Designing a minibinder against a Verrucomicrobiota transposase domain protein

The target is the transposase IS111A/IS1328/IS1533 N-terminal domain-containing protein from a Verrucomicrobiota bacterium.

Target sequence: MKIVHPFDLLIGLDRSDRKADLHLIDTRNGQHRSLVIDTAPEALWEFLLQLRQQHPETKVALCLEQPAGHLISFLESYDWITLYPH

Starting binder: DEEIERLIQRVVERALAQVGLPISDLRLVAALPNSNSRRPDRFYDLLFQTASGKKLLVNVRIRRDKDGRLVAAAAIFTRSDDFHPVVRLSAD

Structure prediction before any mutation:
């Protein structure tokens, strides 16, 4: 018997000097989506606000490809995201 | 709540000072509660802009410790990967 996934959406975030790569996996249908956002803090902030608006009941897991203390501290404030800082 | 607002101001000023940016040199561009939180913690995102146009996002977490005191933590998120330590203060 397979345990039901605890998360509906898996997000991989890989942030560099020039861009932030996001890879999204919807666990309900297996679909993948990739996008690039700017590294400015308002860009990630706006992405998260839009994500919450689009998916208000969705259980989200986010994995950081390279942990950064300030990014971890920022993301921890979103209690609707389970953070995996790798 | 006036106590919470004062604590937010104090912790933000302290965090900005650690990176050499007095709050008087910054313009607050946006301030939003960052909470659909299921817990009593309160979160705030404050976006500041320098005179040169650089943006800094200060994330503030307000909670109560085991003794019931208000505690604030502030983290600065910028475009740079530079380390920005988390600053913590309590209301006293």
């Amino acid at each position: 018997m397979k345990i039901v996934h605890p998360f509906d959406l898996l997000i991989g975030l890989d942030r560099s000097d020039r861009k932030a790569d996001l890879h999204l996996i919807d666990t309900r249908n297996g679909q993948h989506r990739s996008l690039v956002i700017d590294t400015a803090p308002e860009a990630l902030w706006e992405f998260l606000l839009q994500l919450r608006q689009q998916h208000p009941e969705t259980k989200v897991a986010l994995c950081l490809e390279q942990p950064a203390g300030h990014l971890i501290s920022f993301l921890e404030s979103y209690d609707w995201i389970t953070l995996y800082p790798h | 709540d006036e106590e919470i607002e004062r604590l937010i101001q104090r912790v933000v000023e302290r965090a900005l000072a650690q990176v050499g940016l007095p709050i008087s040199d910054l313009r607050l561009v946006a301030a939003l509660p960052n909470s659909n939180s299921r817990r009593p913690d309160r979160f705030y995102d404050l976006l500041f802009q320098t005179a040169s146009g650089k943006k800094l996002l200060v994330n503030v977490r307000i909670r109560r410790d085991k003794d019931g005191r208000l505690v604030a933590a502030a983290a600065i998120f910028t475009r740079s990967d530079d380390f920005h330590p988390v600053v913590r203060l309590s209301a006293d």

All structures and binding outcomes here are computed predictions, and none has been checked by experiment.

Design 1. N59→R is likely an improvement on the starting binder. On the binder's third strand, N59 packs against target F74 and hydrogen-bonds to target S77. Arginine keeps these interactions and adds hydrogen bonds to target Y78 and the F74 backbone, plausibly because it is longer and offers more donors. The binder also shifts: its L32, D82 and F83 gain contacts with target L49, R15 and P41, respectively, while several others disappear, including a salt bridge from binder K55 to target E42. The benefit may therefore come partly from the new pose. This design becomes the baseline.

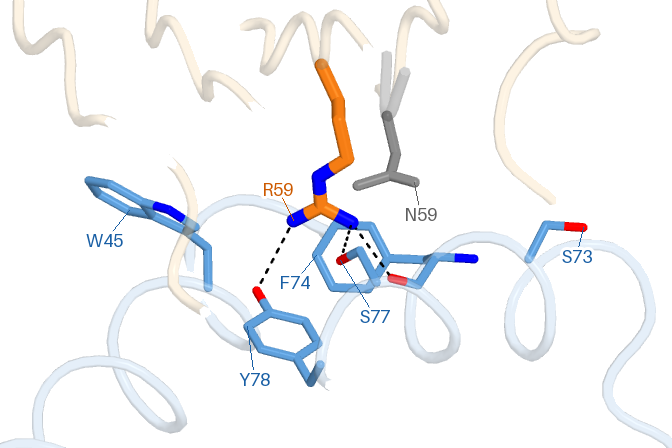
N59→R near target F74, S77 and Y78, with the old side chain in gray, the new one in orange and target residues in blue. Here and below, any dashes link polar atoms that lie close in one sampled model; the text follows the consensus of the predictions, so the two can differ.

Design 2. A30→E with F77→L is evaluated for its effect on binding, and the prediction is unfavorable. In the baseline, A30 on the binder's first strand rests against target W45, and F77 on its fourth strand packs on target P41 and F74. The mutant cannot be placed reliably. A charge beside the tryptophan or the loss of an aromatic ring could each be responsible, and both mutations are dropped.

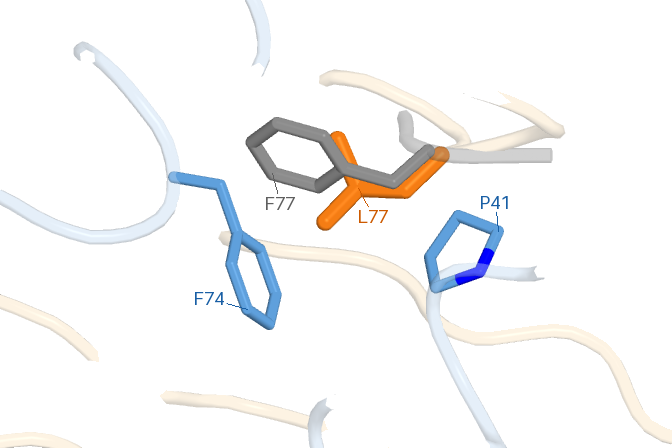
F77→L beside target P41 and F74.

Design 3. For F77→R, the call is that predicted binding is sharply down. No dependable pose emerges, and this time a single mutation is responsible. Target P41 and F74 offer the binder's phenylalanine a nonpolar surface, and covering it with arginine would probably strip water from a charge without supplying a partner. F77 stays.

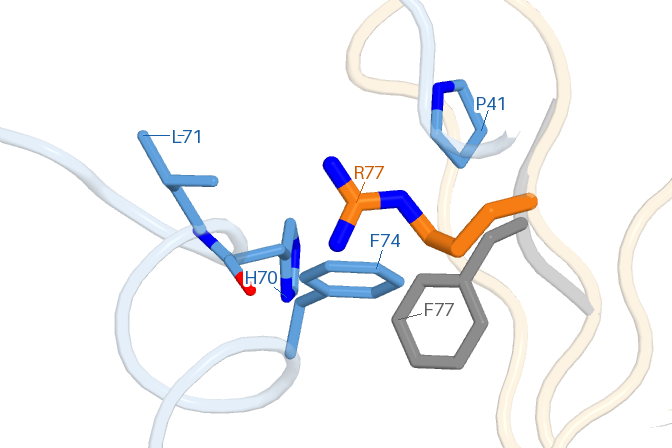
F77→R laid onto the baseline pose, with target P41, H70, L71 and F74.

Design 4. K55→Y with R79→F is likely a major setback. Binder K55, on the third strand, lies against target E42, while the binder's loop residue R79 packs on target A40 and forms a salt bridge with target D38. The aromatic replacements remove positive charge facing an acidic region and add rigid bulk. Either effect could explain why the model finds no convincing arrangement, and the baseline stands.

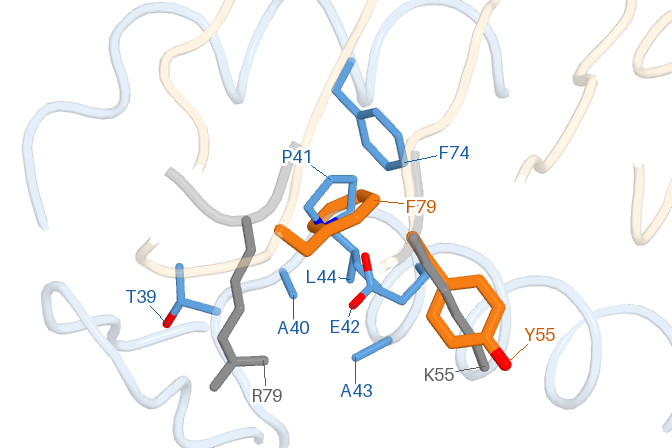
R79→F and K55→Y laid onto the baseline pose, near target T39, A40, P41 and E42.

Design 5. R59→I with D81→S is assessed for binding, and the computed verdict is unfavorable. The pose becomes uncertain. Isoleucine's side chain cannot make the hydrogen bonds that binder R59 donates to target S77, Y78 and the F74 backbone. Since the binder's loop residue D81 has no lasting target contact, losing arginine is the likelier cause, though the pair does not isolate it. Neither mutation is kept.

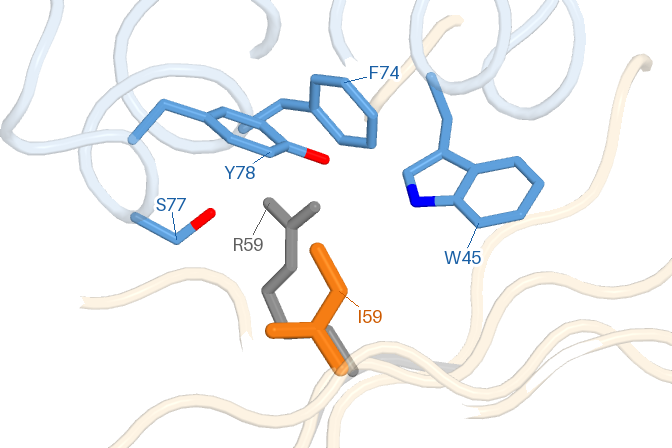
R59→I among target W45, F74, S77 and Y78.

Design 6. Here is the prediction for L47→K: binding is down. L47, on the binder's second strand, packs against target W45. Lysine still touches that ring and adds a salt bridge to target E46, and binder R39 gains a hydrogen bond to the backbone of target E76. These gains do not explain the decline. One inference is that leucine covers the tryptophan better, and that an exposed ion pair repays too little of the loss. Leucine is retained.

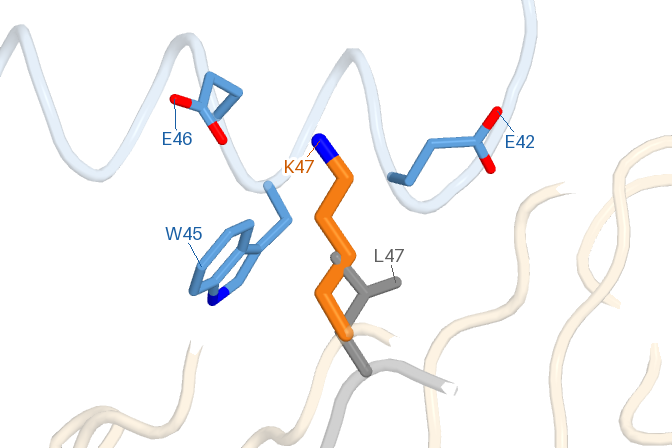
L47→K with target E42, W45 and E46.

Design 7. S35→N with L57→N is likely a severe setback. Binder S35 sits in a loop without a steady partner, whereas L57, on the third strand, packs among target P41, W45 and F74. Asparagine has roughly leucine's size, but its amide needs hydrogen bonds that this largely nonpolar site is poorly equipped to provide. No reliable complex is obtained, with position 57 the main suspect, and the pair is discarded.

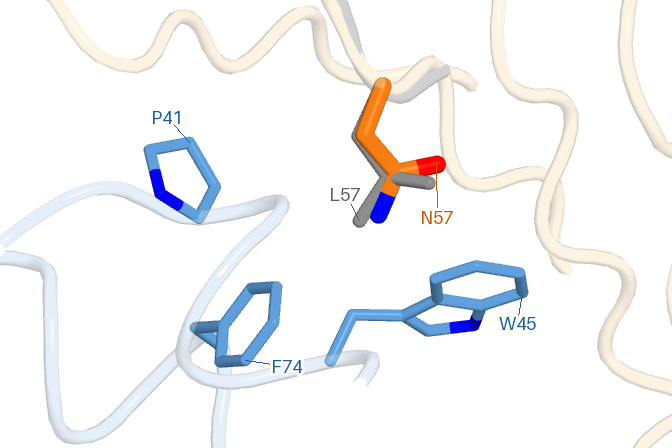
L57→N laid onto the baseline pose, with target P41, W45 and F74.

Design 8. F43→L with L47→Q is evaluated, and the predicted effect on binding is unfavorable. Both positions lie on the binder's second strand, where F43 packs on target S77 and L47 on target W45. The mutant's placement is unresolved. A polar glutamine may suit the tryptophan poorly, as lysine seems to, but the smaller side chain at 43 could also contribute. The baseline is unchanged.

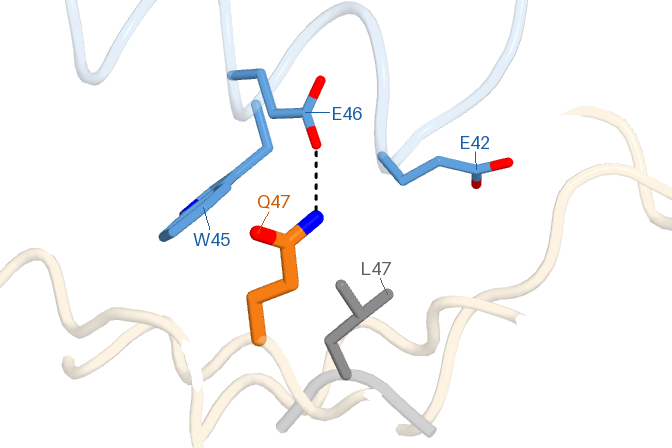
L47→Q near target E42, W45 and E46.

Design 9. The call for R38→L with L47→M is that modelled binding is flat. The binder's loop residue R38 hydrogen-bonds to the backbone of target D79, which leucine only grazes. Methionine at 47 maintains the packing on target W45 and reaches target E42, while binder R39 picks up the backbone of target E76. A sizable nonpolar side chain thus seems acceptable at 47, although gains and losses may be cancelling. Neither mutation is adopted.

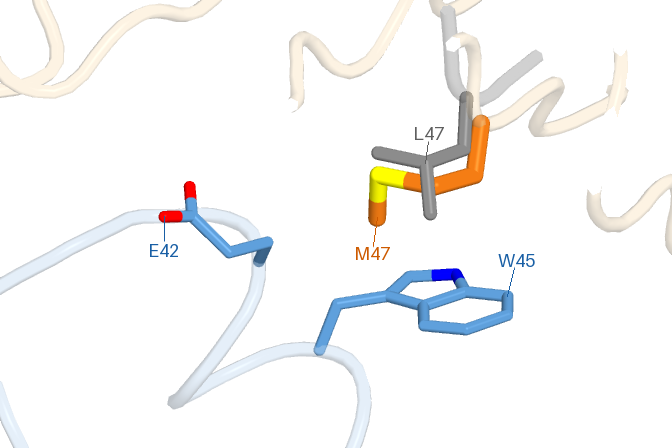
L47→M beside target E42 and W45.

Design 10. R38→S with D45→L is likely a large step backward. Binder D45, on the second strand, both packs against target W45 and hydrogen-bonds to it. Leucine cannot accept that bond, and serine is probably too short to replace binder R38 at the target D79 backbone. The model yields no trustworthy pose. Because design 9 tolerates losing R38, suspicion falls on D45→L, suggesting that the tryptophan needs a polar partner as well as nonpolar cover. Both mutations are dropped.

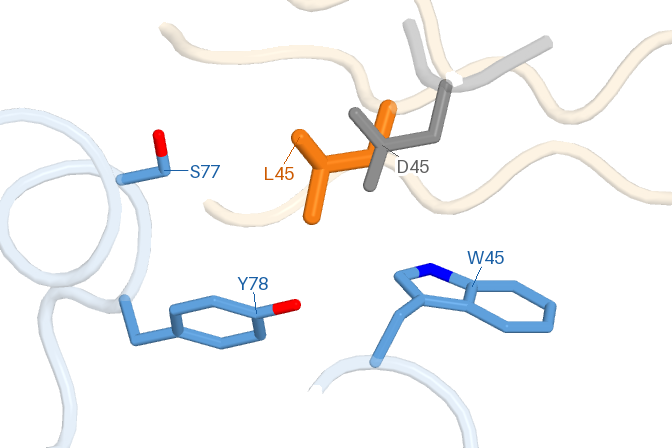
D45→L with target W45, S77 and Y78.

Design 11. K55→Y with R79→A is examined for its effect on binding, and the prediction is strongly unfavorable. Binder K55 again gives way to tyrosine opposite target E42, and alanine cannot reproduce binder R79's salt bridge to target D38. The complex is as ill-defined as in design 4, so bulk at 79 cannot be the common explanation. The shared tyrosine or the missing arginine could be, and the baseline stands.

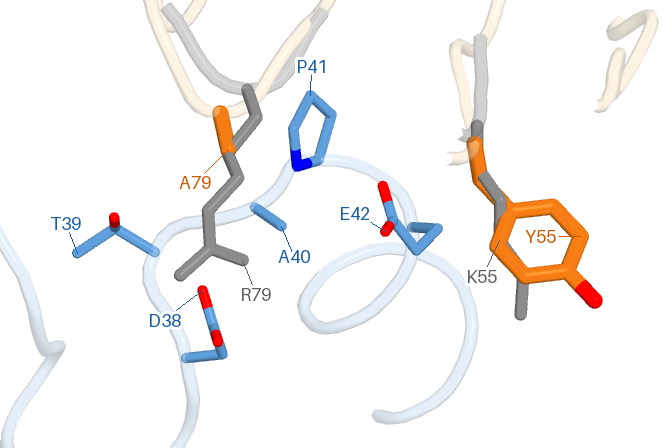
R79→A and K55→Y near target D38, A40, P41 and E42.

Design 12. For K55→E with R79→E, predicted binding is far down. Acidic groups replace the binder's basic ones opposite target E42 and D38, where repulsion would be expected, and no credible pose is found. All these pairings at 55 and 79 fit a need for positive charge, although none shows which position matters more. K55 and R79 remain.

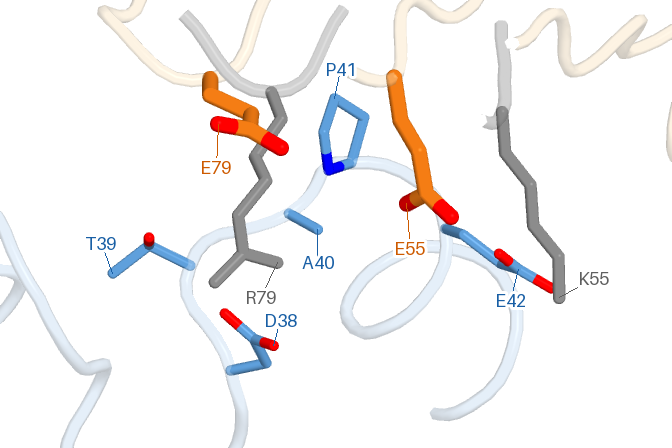
R79→E and K55→E near target D38, A40, P41 and E42.

Design 13. L32→E with S35→P is likely an improvement. On the binder's first strand, L32 packs on target W45 and L49, and glutamate keeps only the L49 contact. Proline at 35 lightly brushes target D79, where serine has no steady contact. The contacts offer little explanation for the gain. Proline may stiffen the loop, or glutamate may suit a partly exposed site, but their effects cannot be separated. Both enter the baseline.

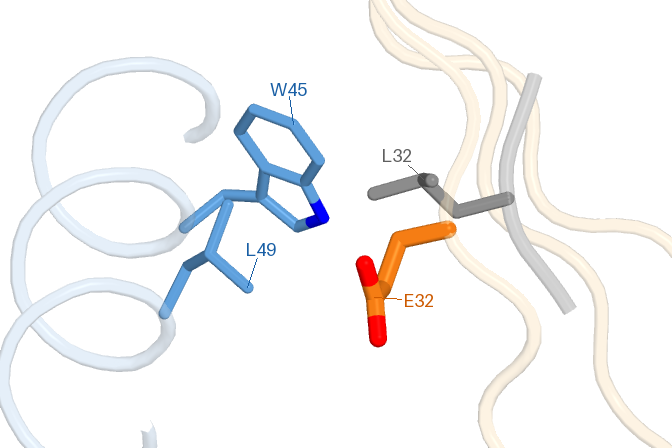
L32→E beside target W45 and L49.

Design 14. L47→A with D82→N is evaluated for binding, and the computed result is markedly unfavorable. Alanine still touches target W45 but has much less surface to offer than leucine. In the binder loop following the fourth strand, asparagine reduces D82's salt bridge with target R15 to a hydrogen bond. Binder K55 gains a salt bridge to target E46, which evidently does not compensate. Either mutation could be costly, and neither is kept.

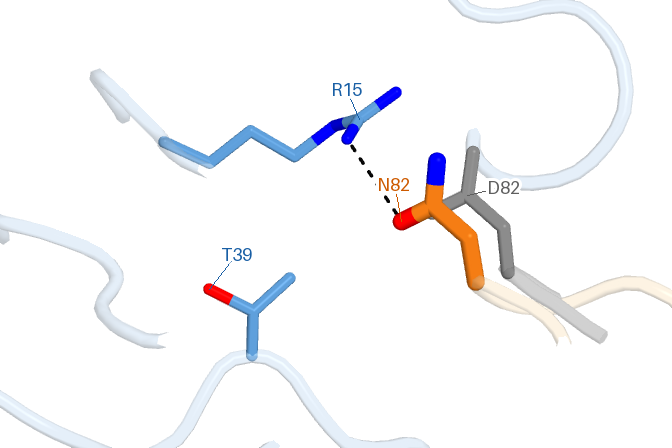
D82→N with target R15 and T39.

Design 15. Here is the call for F77→Y with D82→S: predicted binding is level. Tyrosine preserves the binder's aromatic packing on target P41 and F74. Serine gives up the salt bridge and makes only glancing contact with target R15 and H70. Unless tyrosine offsets a loss, that bridge is dispensable, which points toward L47→A as the larger problem in design 14. The baseline is retained.

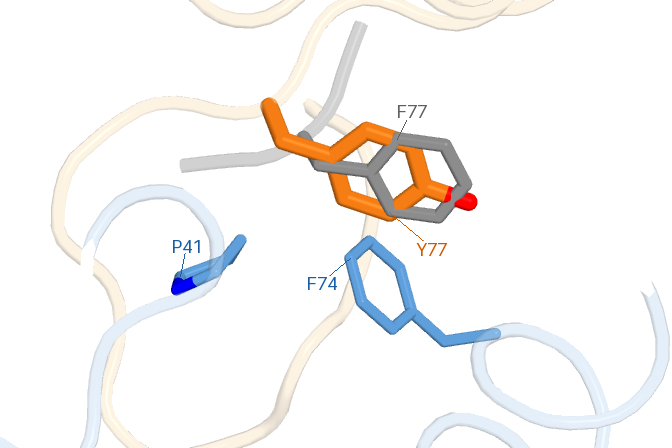
F77→Y against target P41 and F74.

Design 16. F83→H is likely a setback. The binder's loop residue F83 nestles among target T39, A40, P41, L44, H70, L71 and F74, whereas histidine holds no steady target contact. The contacts of binder E32 with target L49 and binder D82 with target R15 vanish too. The smaller, more polar ring appears unable to anchor the loop in this mostly hydrophobic pocket, so F83 stays.

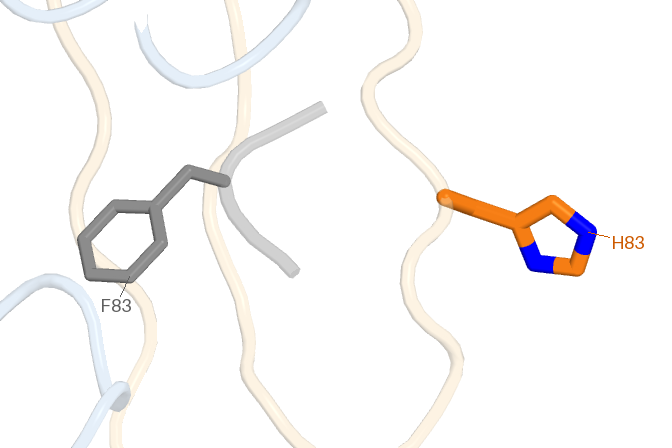
F83→H, with the old binder laid onto the new pose and no target residue near enough to draw.

Design 17. A30→K with N34→R is assessed for its effect on binding, and the prediction is favorable. Both lie on the binder's first strand. Lysine keeps alanine's packing on target W45 and adds a salt bridge to target E46. Arginine keeps asparagine's hydrogen bond to the target S77 backbone, adds another to that serine and packs on target Y78. Binder S37 regains a hydrogen bond to target D79, while binder R59 loses its packing on S77. Unlike L47→K, this pair reaches E46 without sacrificing a leucine, which may help, though the credit cannot be divided. Both mutations join the baseline.

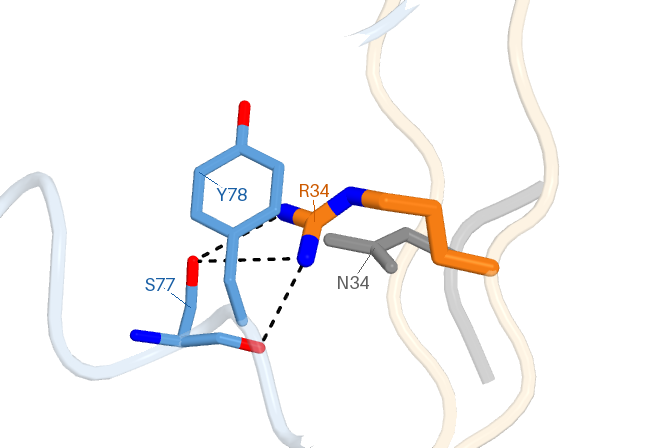
N34→R with target S77 and Y78.

Design 18. For A31→S with R38→K, expected binding is essentially unchanged. A31, on the binder's first strand, has no persistent target contact, and serine only skims target W45. Lysine at 38 reproduces arginine's packing on target D79 and its hydrogen bond to that residue's backbone. The conservative exchange seems to preserve the interface without improving it, and neither mutation is carried forward.

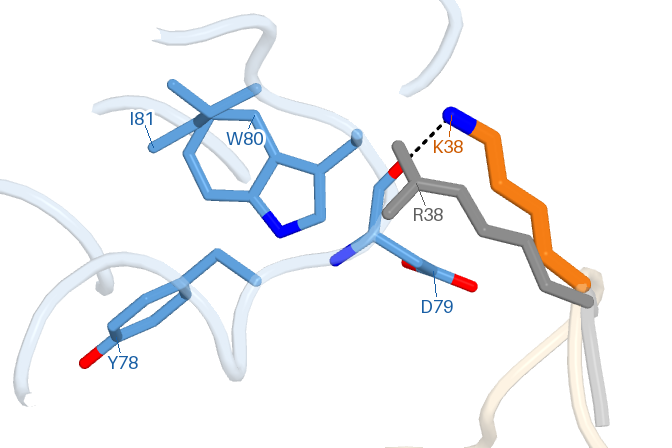
R38→K near target Y78, D79, W80 and I81.

The best overall is design 17, which carries A30→K, L32→E, N34→R, S35→P and N59→R. Its interface is modelled with confidence, and it is predicted to bind far better than the starting binder.

Final binder: DEEIERLIQRVVERALAQVGLPISDLRLVKAEPRPNSRRPDRFYDLLFQTASGKKLLVRVRIRRDKDGRLVAAAAIFTRSDDFHPVVRLSAD

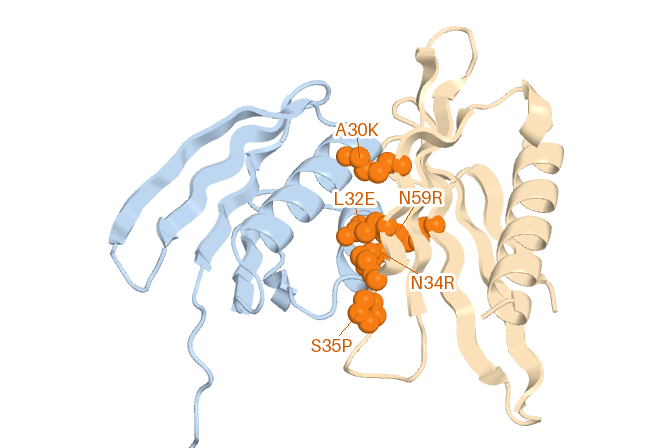
The final complex, with the target in pale blue, the binder in pale orange and the side chains that differ from the start as orange spheres.

The predictions favor a binder that covers the target's nonpolar surface around P41, W45 and F74. That means phenylalanine at binder position 83, an aromatic ring at 77, leucine at 57, and leucine or perhaps methionine at 47. Target W45 also takes hydrogen bonds from binder D45 and, in the final model, E32, alongside the proline at 35 that accompanies this glutamate.

Around that core, the predictions favor long, basic side chains: arginines at binder 59 and 34 for target S77 and Y78, lysine at 30 for target E46, and K55 and R79 facing the acidic region around target E42 and D38, although neither of the last two forms a salt bridge in the final model. Binder positions 31, 38 and 82 appear more forgiving. The changes to avoid are polar or much smaller side chains at the hydrophobic anchors, a nonpolar replacement for D45 or R59, and removal of the positive charges at 55 and 79 together. A new salt bridge is not expected to pay for the loss of good packing.